Client: The target is the bifunctional protein FolD.

Target sequence: MVAHAATCLDGKSLAQSIERQLADHVRTFQAQWGRSPGLAVLRVGNDPASAVYVRAKEQACSRVGIQSFGAHLPATITEAALLAKITELNQDERVDGILLQLPLPPHLDPRPLLYAIHPDKDVDGLHPENLGRLVRDEPGLRSCTPAGVMQLLAAYGIDVVGRSAVVVGRSILVGKPLALMLLSANATVTIAHSRSRELASITRSAEILVTAMGQPRRITADMIRPGAVVIDVGINRIQRPDGKSSLWGDVDYEAARAVASYITPVPGGVGPMTVAMLLHNTVWSYCRRHNWQQPLLSLTSMPPAP

Starting minibinder: NDPYDFSDEQAFYLELFLSFIDDAWWNDDDSDLDEDNYLDEFMDYISERGVDPEDFAKYLNDDLEDLMLDLFYMFF

Computed backbone of the complex, before any changes:
């Protein structure tokens, strides 16, 4: 007897497809417009993890032909000097995206610095003006993780129109923008969170269930509507009995896959999409500066002729 | 208050690990990389390139391993 299990929403394969499509576009645009898209990743201070994360993002840029304009700034930099650097990058015509690598040294408040990034170069999607554009259904840069979730749904032909979509989590980084993206796509959206009463009842109502709650394996199979699409955004560090760390999603994957129609794994689901969408946002910003507004990504659409 | 204070040797292995991740990214297959085997695969990767995995193991502390796991999950 072969047990049926949910179809895997394979974020790594989709991210690879996105990178190939972006690389093809960049080659064509470079030949046509004489420059590559540019991304500036700013790193402040001496956090070695931040250094490696920035290097990984720059490596991803190199894979698709995006030029890096990043800078490593001293831990002692003043707010005024960092604002001046951001202003310089806002005005640099070679730079299509600006990303401020967090965390910052404790003396720097990230909020005014993030807000100083021009909204049209805000490739992380953290600027309030881009969230406002999302609310208004206007073109604008969208935050990477929620946009990645929408791409996964689209790539697998999952129609959200009129369907019950539950987003568990209300962060400005994921839950809120994702709920707005689902609403803009005409889903019937419910946002749940840690203060929600009867959470299991809410999640069982979902035809599309997205979890971004930061609690390891909190969502069990009995909290999932049979046949639901399950998107696990959570990444939670836990300590195993052998002393090693493990990273778990918010969903009890093995039990959930027996109930769901589609499910993202952790790893291999939402995670790889976040970097791919950063690259997408950079190329998208570059295209708008060149008055090119055709879709960059499609599993079935053709880009403009190379 | 830097949470990581990696030596020059650990930084070298992080550079090799980024290369491993990048190679695995473009060699798209249905590999069974997971959190339990990715370091063994990395050790094979560096061994094939003339880097002694036992030397790497001497520098692999909890902080380096945690960062390597985070990088693995970022891409896989």
């Amino acid at each position: 007897m072969v047990a049926h299990a949910a179809t895997c929403l394979d974020g790594k394969s989709l991210a690879q497809s996105i990178e190939r499509q972006l690389a093809d576009h960049v080659r064509t645009f470079q030949a046509q417009w004489g420059r590559s898209p540019g991304l500036a990743v700013l790193r402040v201070g001496n956090d070695p993890a931040s250094a490696v994360y920035v290097r990984a993002k720059e490596q991803a840029c190199s894979r698709v032909g995006i030029q890096s304009f990043g800078a490593h700034l001293p831990a002692t930099i003043t707010e005024a000097a960092l604002l001046a650097k951001i202003t310089e990058l806002n005005q640099d015509e070679r730079v299509d995206g600006i990303l401020l690598q967090l965390p910052l040294p404790p003396h720097l408040d990230p909020r005014p610095l993030l807000y100083a990034i021009h909204p049209d170069k805000d490739v992380d999607g953290l600027h309030p003006e881009n969230l406002g554009r999302l609310v208004r259904d206007e073109p604008g840069l969208r935050s990477c993780t929620p946009a990645g979730v929408m791409q996964l749904l689209a790539a697998y032909g999952i129609d959200v129109v009129g369907r019950s979509a539950v987003v568990v989590g209300r962060s400005i980084l994921v839950g809120k923008p994702l709920a707005l993206m689902l609403l803009s796509a005409n889903a019937t959206v419910t946002i749940a969170h840690s203060r929600s009463r009867e959470l299991a009842s809410i999640t069982r109502s979902a035809e599309i269930l997205v979890t971004a709650m930061g609690q390891p394996r909190r969502i069990t199979a009995d909290m999932i509507r049979p046949g639901a699409v399950v998107i696990d955004v959570g990444i939670n560090r836990i300590q195993r009995p052998d002393g090693k760390s493990s990273l778990w999603g918010d969903v009890d994957y093995e039990a959930a896959r027996a109930v769901a129609s589609y499910i993202t794994p952790v790893p291999g689901g939402v995670g790889p999409m976040t970097v791919a969408m950063l690259l997408h946002n950079t190329v998208w910003s570059y295209c708008r500066r060149h008055n090119w507004q055709q879709p960059l990504l499609s599993l079935t659409s053709m880009p403009p002729a190379p | 208050n830097d949470p990581y204070d990696f030596s020059d040797e650990q930084a070298f292995y992080l550079e090799l690990f980024l290369s491993f991740i990048d190679d695995a990214w473009w060699n798209d297959d249905d590999s069974d990389l997971d959190e339990d085997n990715y370091l063994d695969e990395f050790m094979d990767y560096i061994s094939e390139r003339g880097v002694d995995p036992e030397d790497f193991a001497k520098y692999l502390n909890d902080d380096l391993e945690d960062l390597m796991l985070d990088l693995f999950y970022m891409f896989f």

Consultant: Everything said here about structures and binding comes from computational prediction, not measurement.

Client: The first trial pairs W25F in the binder's first helix with D62E in its fourth. What happens?

Consultant: Computed binding goes up, and both swaps enter the parent sequence, the best design so far. F25 still lies against target residues A15, Q16, E19 and R63, but gives up tryptophan's contacts with K12 and P272 and its hydrogen bond to E19. Nearby, the binder's W26 and D29 engage the target's R20. E62 only grazes the target, where D62 had no steady contact. This trial cannot separate the two swaps.

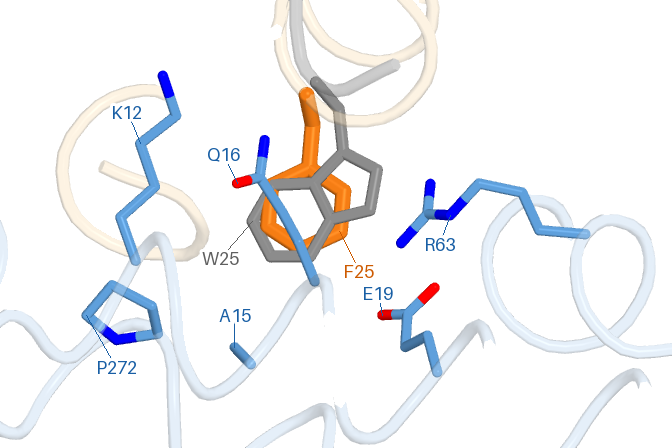
W25F, with the old side chain gray, the new one orange, and target residues including Q16, E19 and R63 blue. Here and below, any dashes link polar atoms that lie close in one sampled model; a bond that most other predictions lack is treated as absent in the text.

Client: What about M74K, in the fourth helix?

Consultant: It is expected to reduce affinity sharply. Methionine nestles against the target's A56, K57 and V275, whereas lysine shifts to Y53 and puts a positive charge near K57. Repulsion and lost nonpolar contact probably both matter.

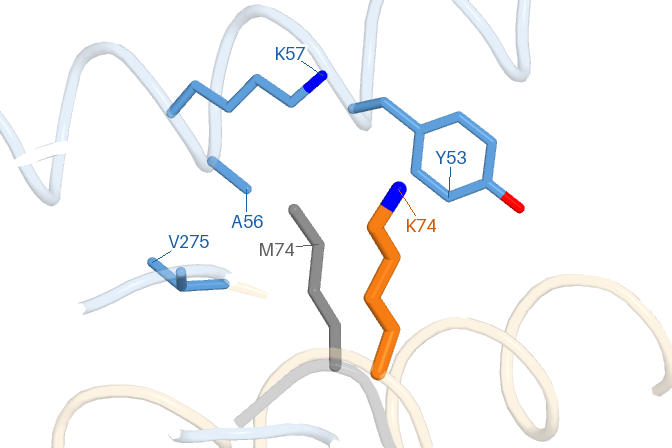
M74K beside target residues Y53, A56, K57 and V275.

Client: And F76A, at the binder's C-terminus?

Consultant: Computed binding goes far down. F76 rests against the target's K12 and forms a backbone hydrogen bond with G268. Alanine hardly reaches K12, and the bond disappears, suggesting that the ring holds the chain end in place.

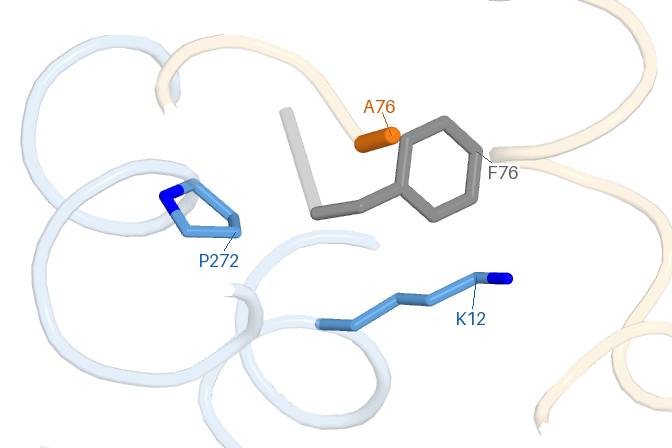
F76A with target residues K12 and P272.

Client: How does L67F, in the fourth helix, fare?

Consultant: Predicted binding goes down. Either side chain touches the target's A49, V52 and Y53, but with phenylalanine the binder's D70 loses its hydrogen bond to Y53. The extra bulk may disturb its neighbors.

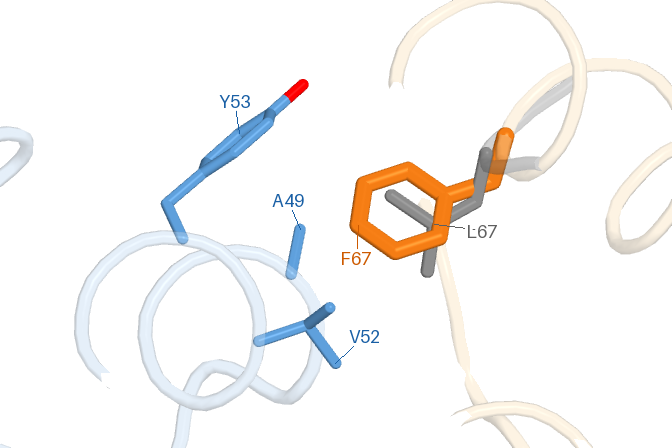
L67F against target residues A49, V52 and Y53.

Client: What does D22S do in the first helix?

Consultant: This swap is expected to enhance affinity, and it joins the parent sequence. A salt bridge to the target's R63 becomes a hydrogen bond, and the binder's D29 loses its salt bridge to the target's R20. Those contacts do not explain the gain, but they suggest that position 22 needs no charge.

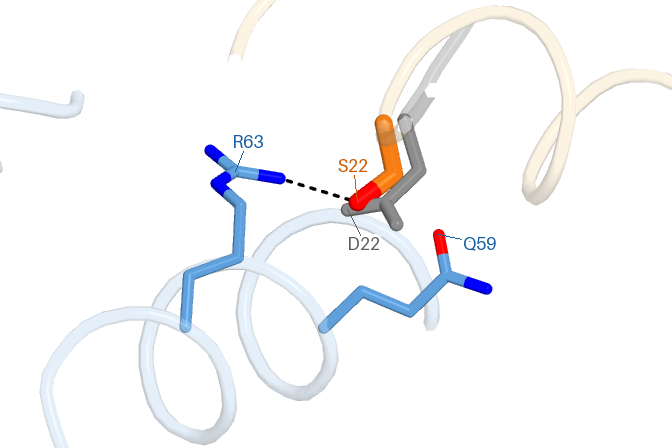
D22S near target residues Q59 and R63.

Client: Suppose E35Q, in a loop, comes with F75M, in the fourth helix?

Consultant: Together they send computed binding steeply down. Q35 keeps the hydrogen bond to the target's S246, with less packing there, and adds one to the backbone of L247. M75 abandons the target's A56 and V275, which phenylalanine covered, and merely brushes R63 and P272. Uncovering that nonpolar patch is a plausible cause, though neither swap is tested alone.

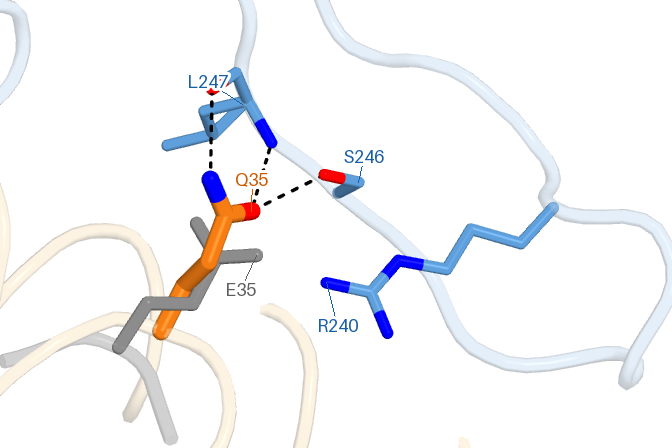
E35Q with target residues R240, S246 and L247.

Client: And E35D by itself?

Consultant: Computed binding goes down. Aspartate retains the charge and the hydrogen bond to the target's S246, but no longer sits snugly against it. Glutamate's extra reach seems useful.

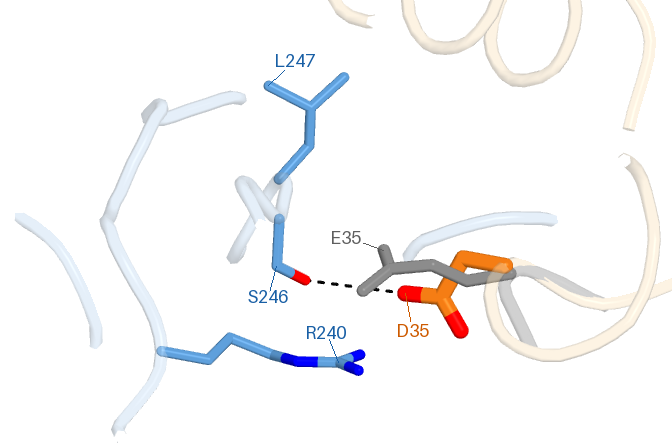
E35D alongside target residues R240, S246 and L247.

Client: What comes of Y73S, in the fourth helix?

Consultant: Computed binding goes up, so the parent sequence takes on S73. Tyrosine lay against the target's L247, V266 and P267, while serine only skims that region. The binder's M74 also moves from the target's A56, K57 and V275 to Y53. A smaller residue may let the helix settle differently, but the contacts alone do not account for the improvement.

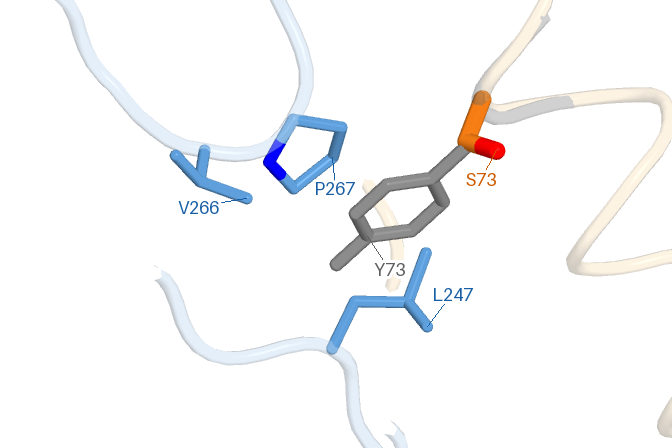
Y73S beside target residues L247, V266 and P267.

Client: How about L67F together with D70I, on the same helix?

Consultant: The pair is expected to reduce affinity greatly. F67 touches the same residues as leucine. D70 offered a hydrogen bond to the target's Y53 and a salt bridge to R237; isoleucine can make neither and simply leans on R237. The binder's D66 loses its salt bridge and hydrogen bond to R237 too. Breaking this polar network looks costly, but L67F could also be responsible.

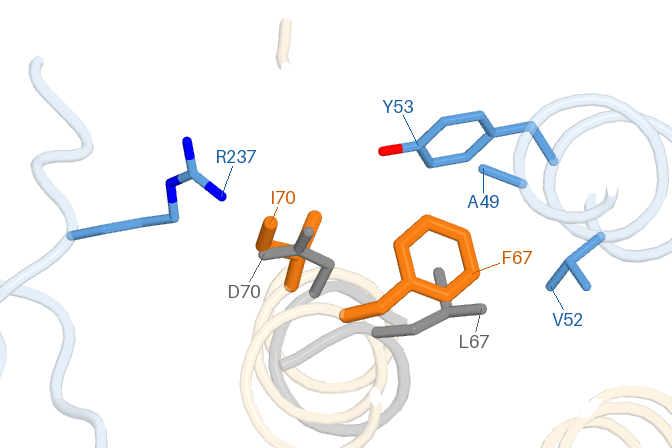
L67F and D70I with target residues A49, V52, Y53 and R237.

Client: What if the loop swap D29E accompanies F76I?

Consultant: Modelled binding goes down. Neither acid at position 29 makes a steady target contact here. I76 still touches the target's K12 but loses the backbone bond to G268, as alanine did. That fits a preference for phenylalanine, although D29E may contribute.

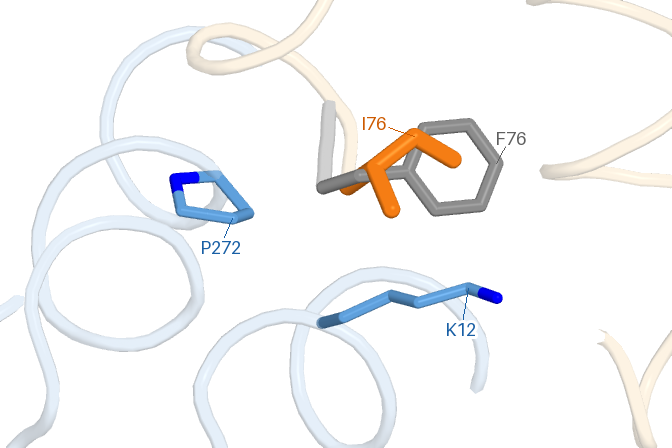
F76I near target residues K12 and P272.

Client: And L67F alone, on the current parent sequence?

Consultant: Computed binding goes down, this time by a wide margin. The ring again meets the target's A49, V52 and Y53. Farther away, the binder's S22 switches from the target's R63 to Q59, while binder residues F25 and W26 lose their contact with R63 and hydrogen bond to R20, respectively. Accommodating the ring may shift the whole binder.

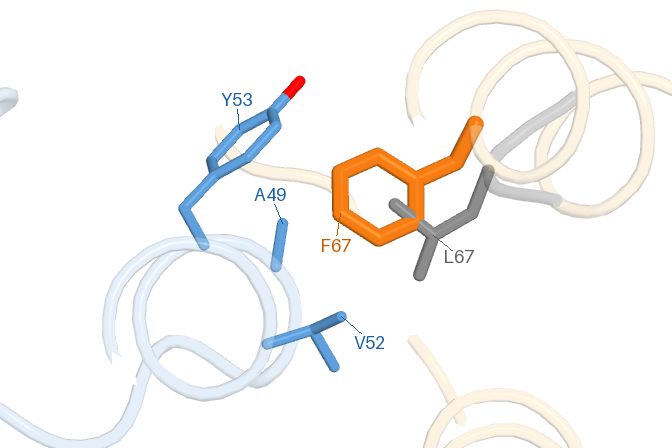
L67F among target residues A49, V52 and Y53.

Client: What is the outcome of S22Y?

Consultant: Expected affinity is much reduced. Serine's hydrogen bond to the target's R63 gives way to a ring that lies on A60 and R63 and bonds to E19. The binder's D23 gains a salt bridge to R63, but its F25 loses touch with that arginine. Tyrosine may crowd the site despite adding contacts.

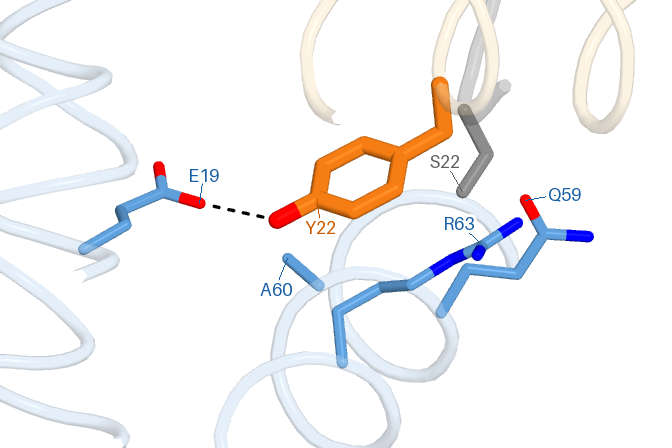
S22Y with target residues E19, Q59, A60 and R63.

Client: How does the loop swap D36G turn out?

Consultant: Computed binding goes down heavily. D36 forms a salt bridge with the target's R240, and glycine makes no lasting contact. Losing the charge pair is the likely reason, and glycine may also loosen the loop.

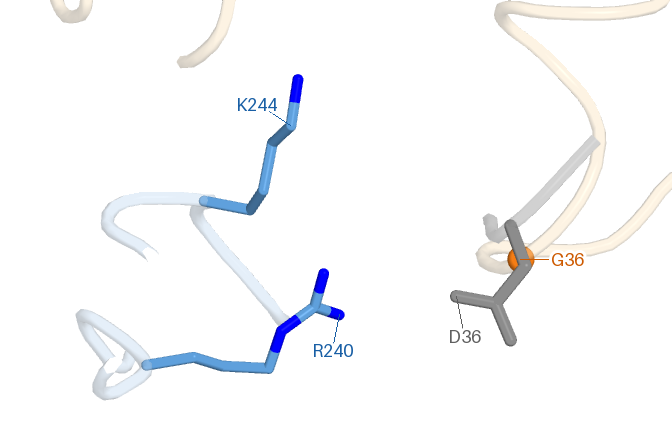
D36G beside target residues R240 and K244.

Client: What about F25W, which restores the starting residue?

Consultant: It is predicted to reduce affinity markedly. Tryptophan touches the same target residues as phenylalanine and adds a hydrogen bond to E19. However, the binder's S22 and W26 lose their hydrogen bonds to the target's R63 and R20, perhaps displaced by the larger ring. Tested alone in this background, position 25 favors phenylalanine, which hints that W25F helped in the first trial.

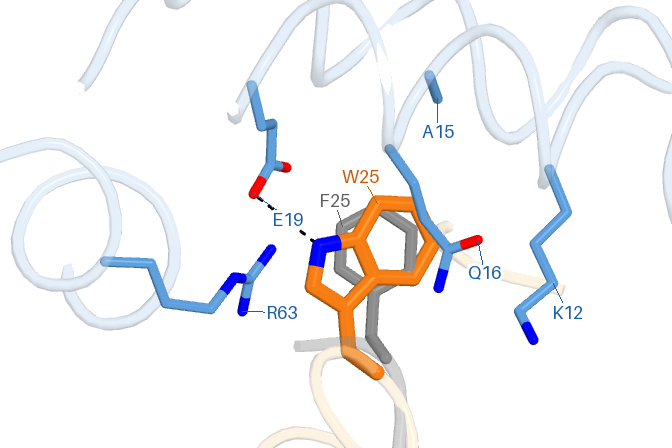
F25W with target residues K12, A15, Q16, E19 and R63.

Client: Which design comes out best overall?

Consultant: The one carrying D22S, W25F, D62E and Y73S. Its computed binding is far above that of the starting design, and its interface is predicted with confidence.

Final sequence: NDPYDFSDEQAFYLELFLSFISDAFWNDDDSDLDEDNYLDEFMDYISERGVDPEDFAKYLNEDLEDLMLDLFSMFF

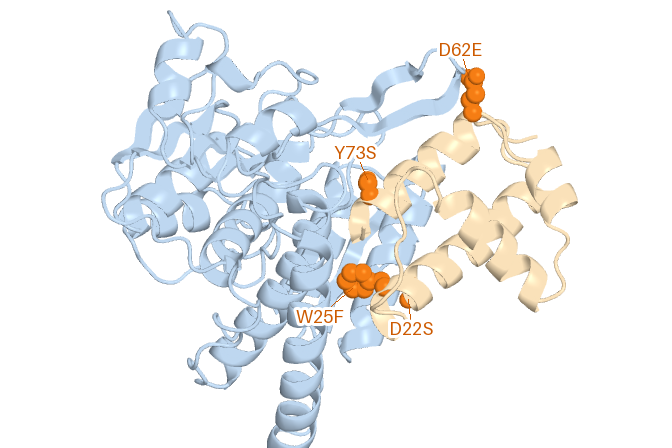
The final complex, with the target pale blue, the binder pale orange, and side chains that differ from the start as orange spheres.

Client: So what does this target want from a binder?

Consultant: The predictions favor a nonpolar center, with the binder's L14, L18, L67, L71, M74 and F75 covering the target's A49, V52, Y53, A56 and V275. Around it, they favor acids facing the target's arginines: E15 with R55, D36 with R240, and D66 and D70 with R237. The binder's W26 and L69 add packing near the target's R20 and L247. Several of these positions are never varied alone, so their roles are inferred from modelled contacts.

The swaps point to phenylalanine at binder positions 25 and 76, leucine at 67, glutamate at 35, and a small polar residue such as serine at 22 and 73. The predictions disfavor extra bulk at 22, 25 and 67, a positive charge at 74, removing the acid at 36, and replacing the ring at 76 with an aliphatic side chain.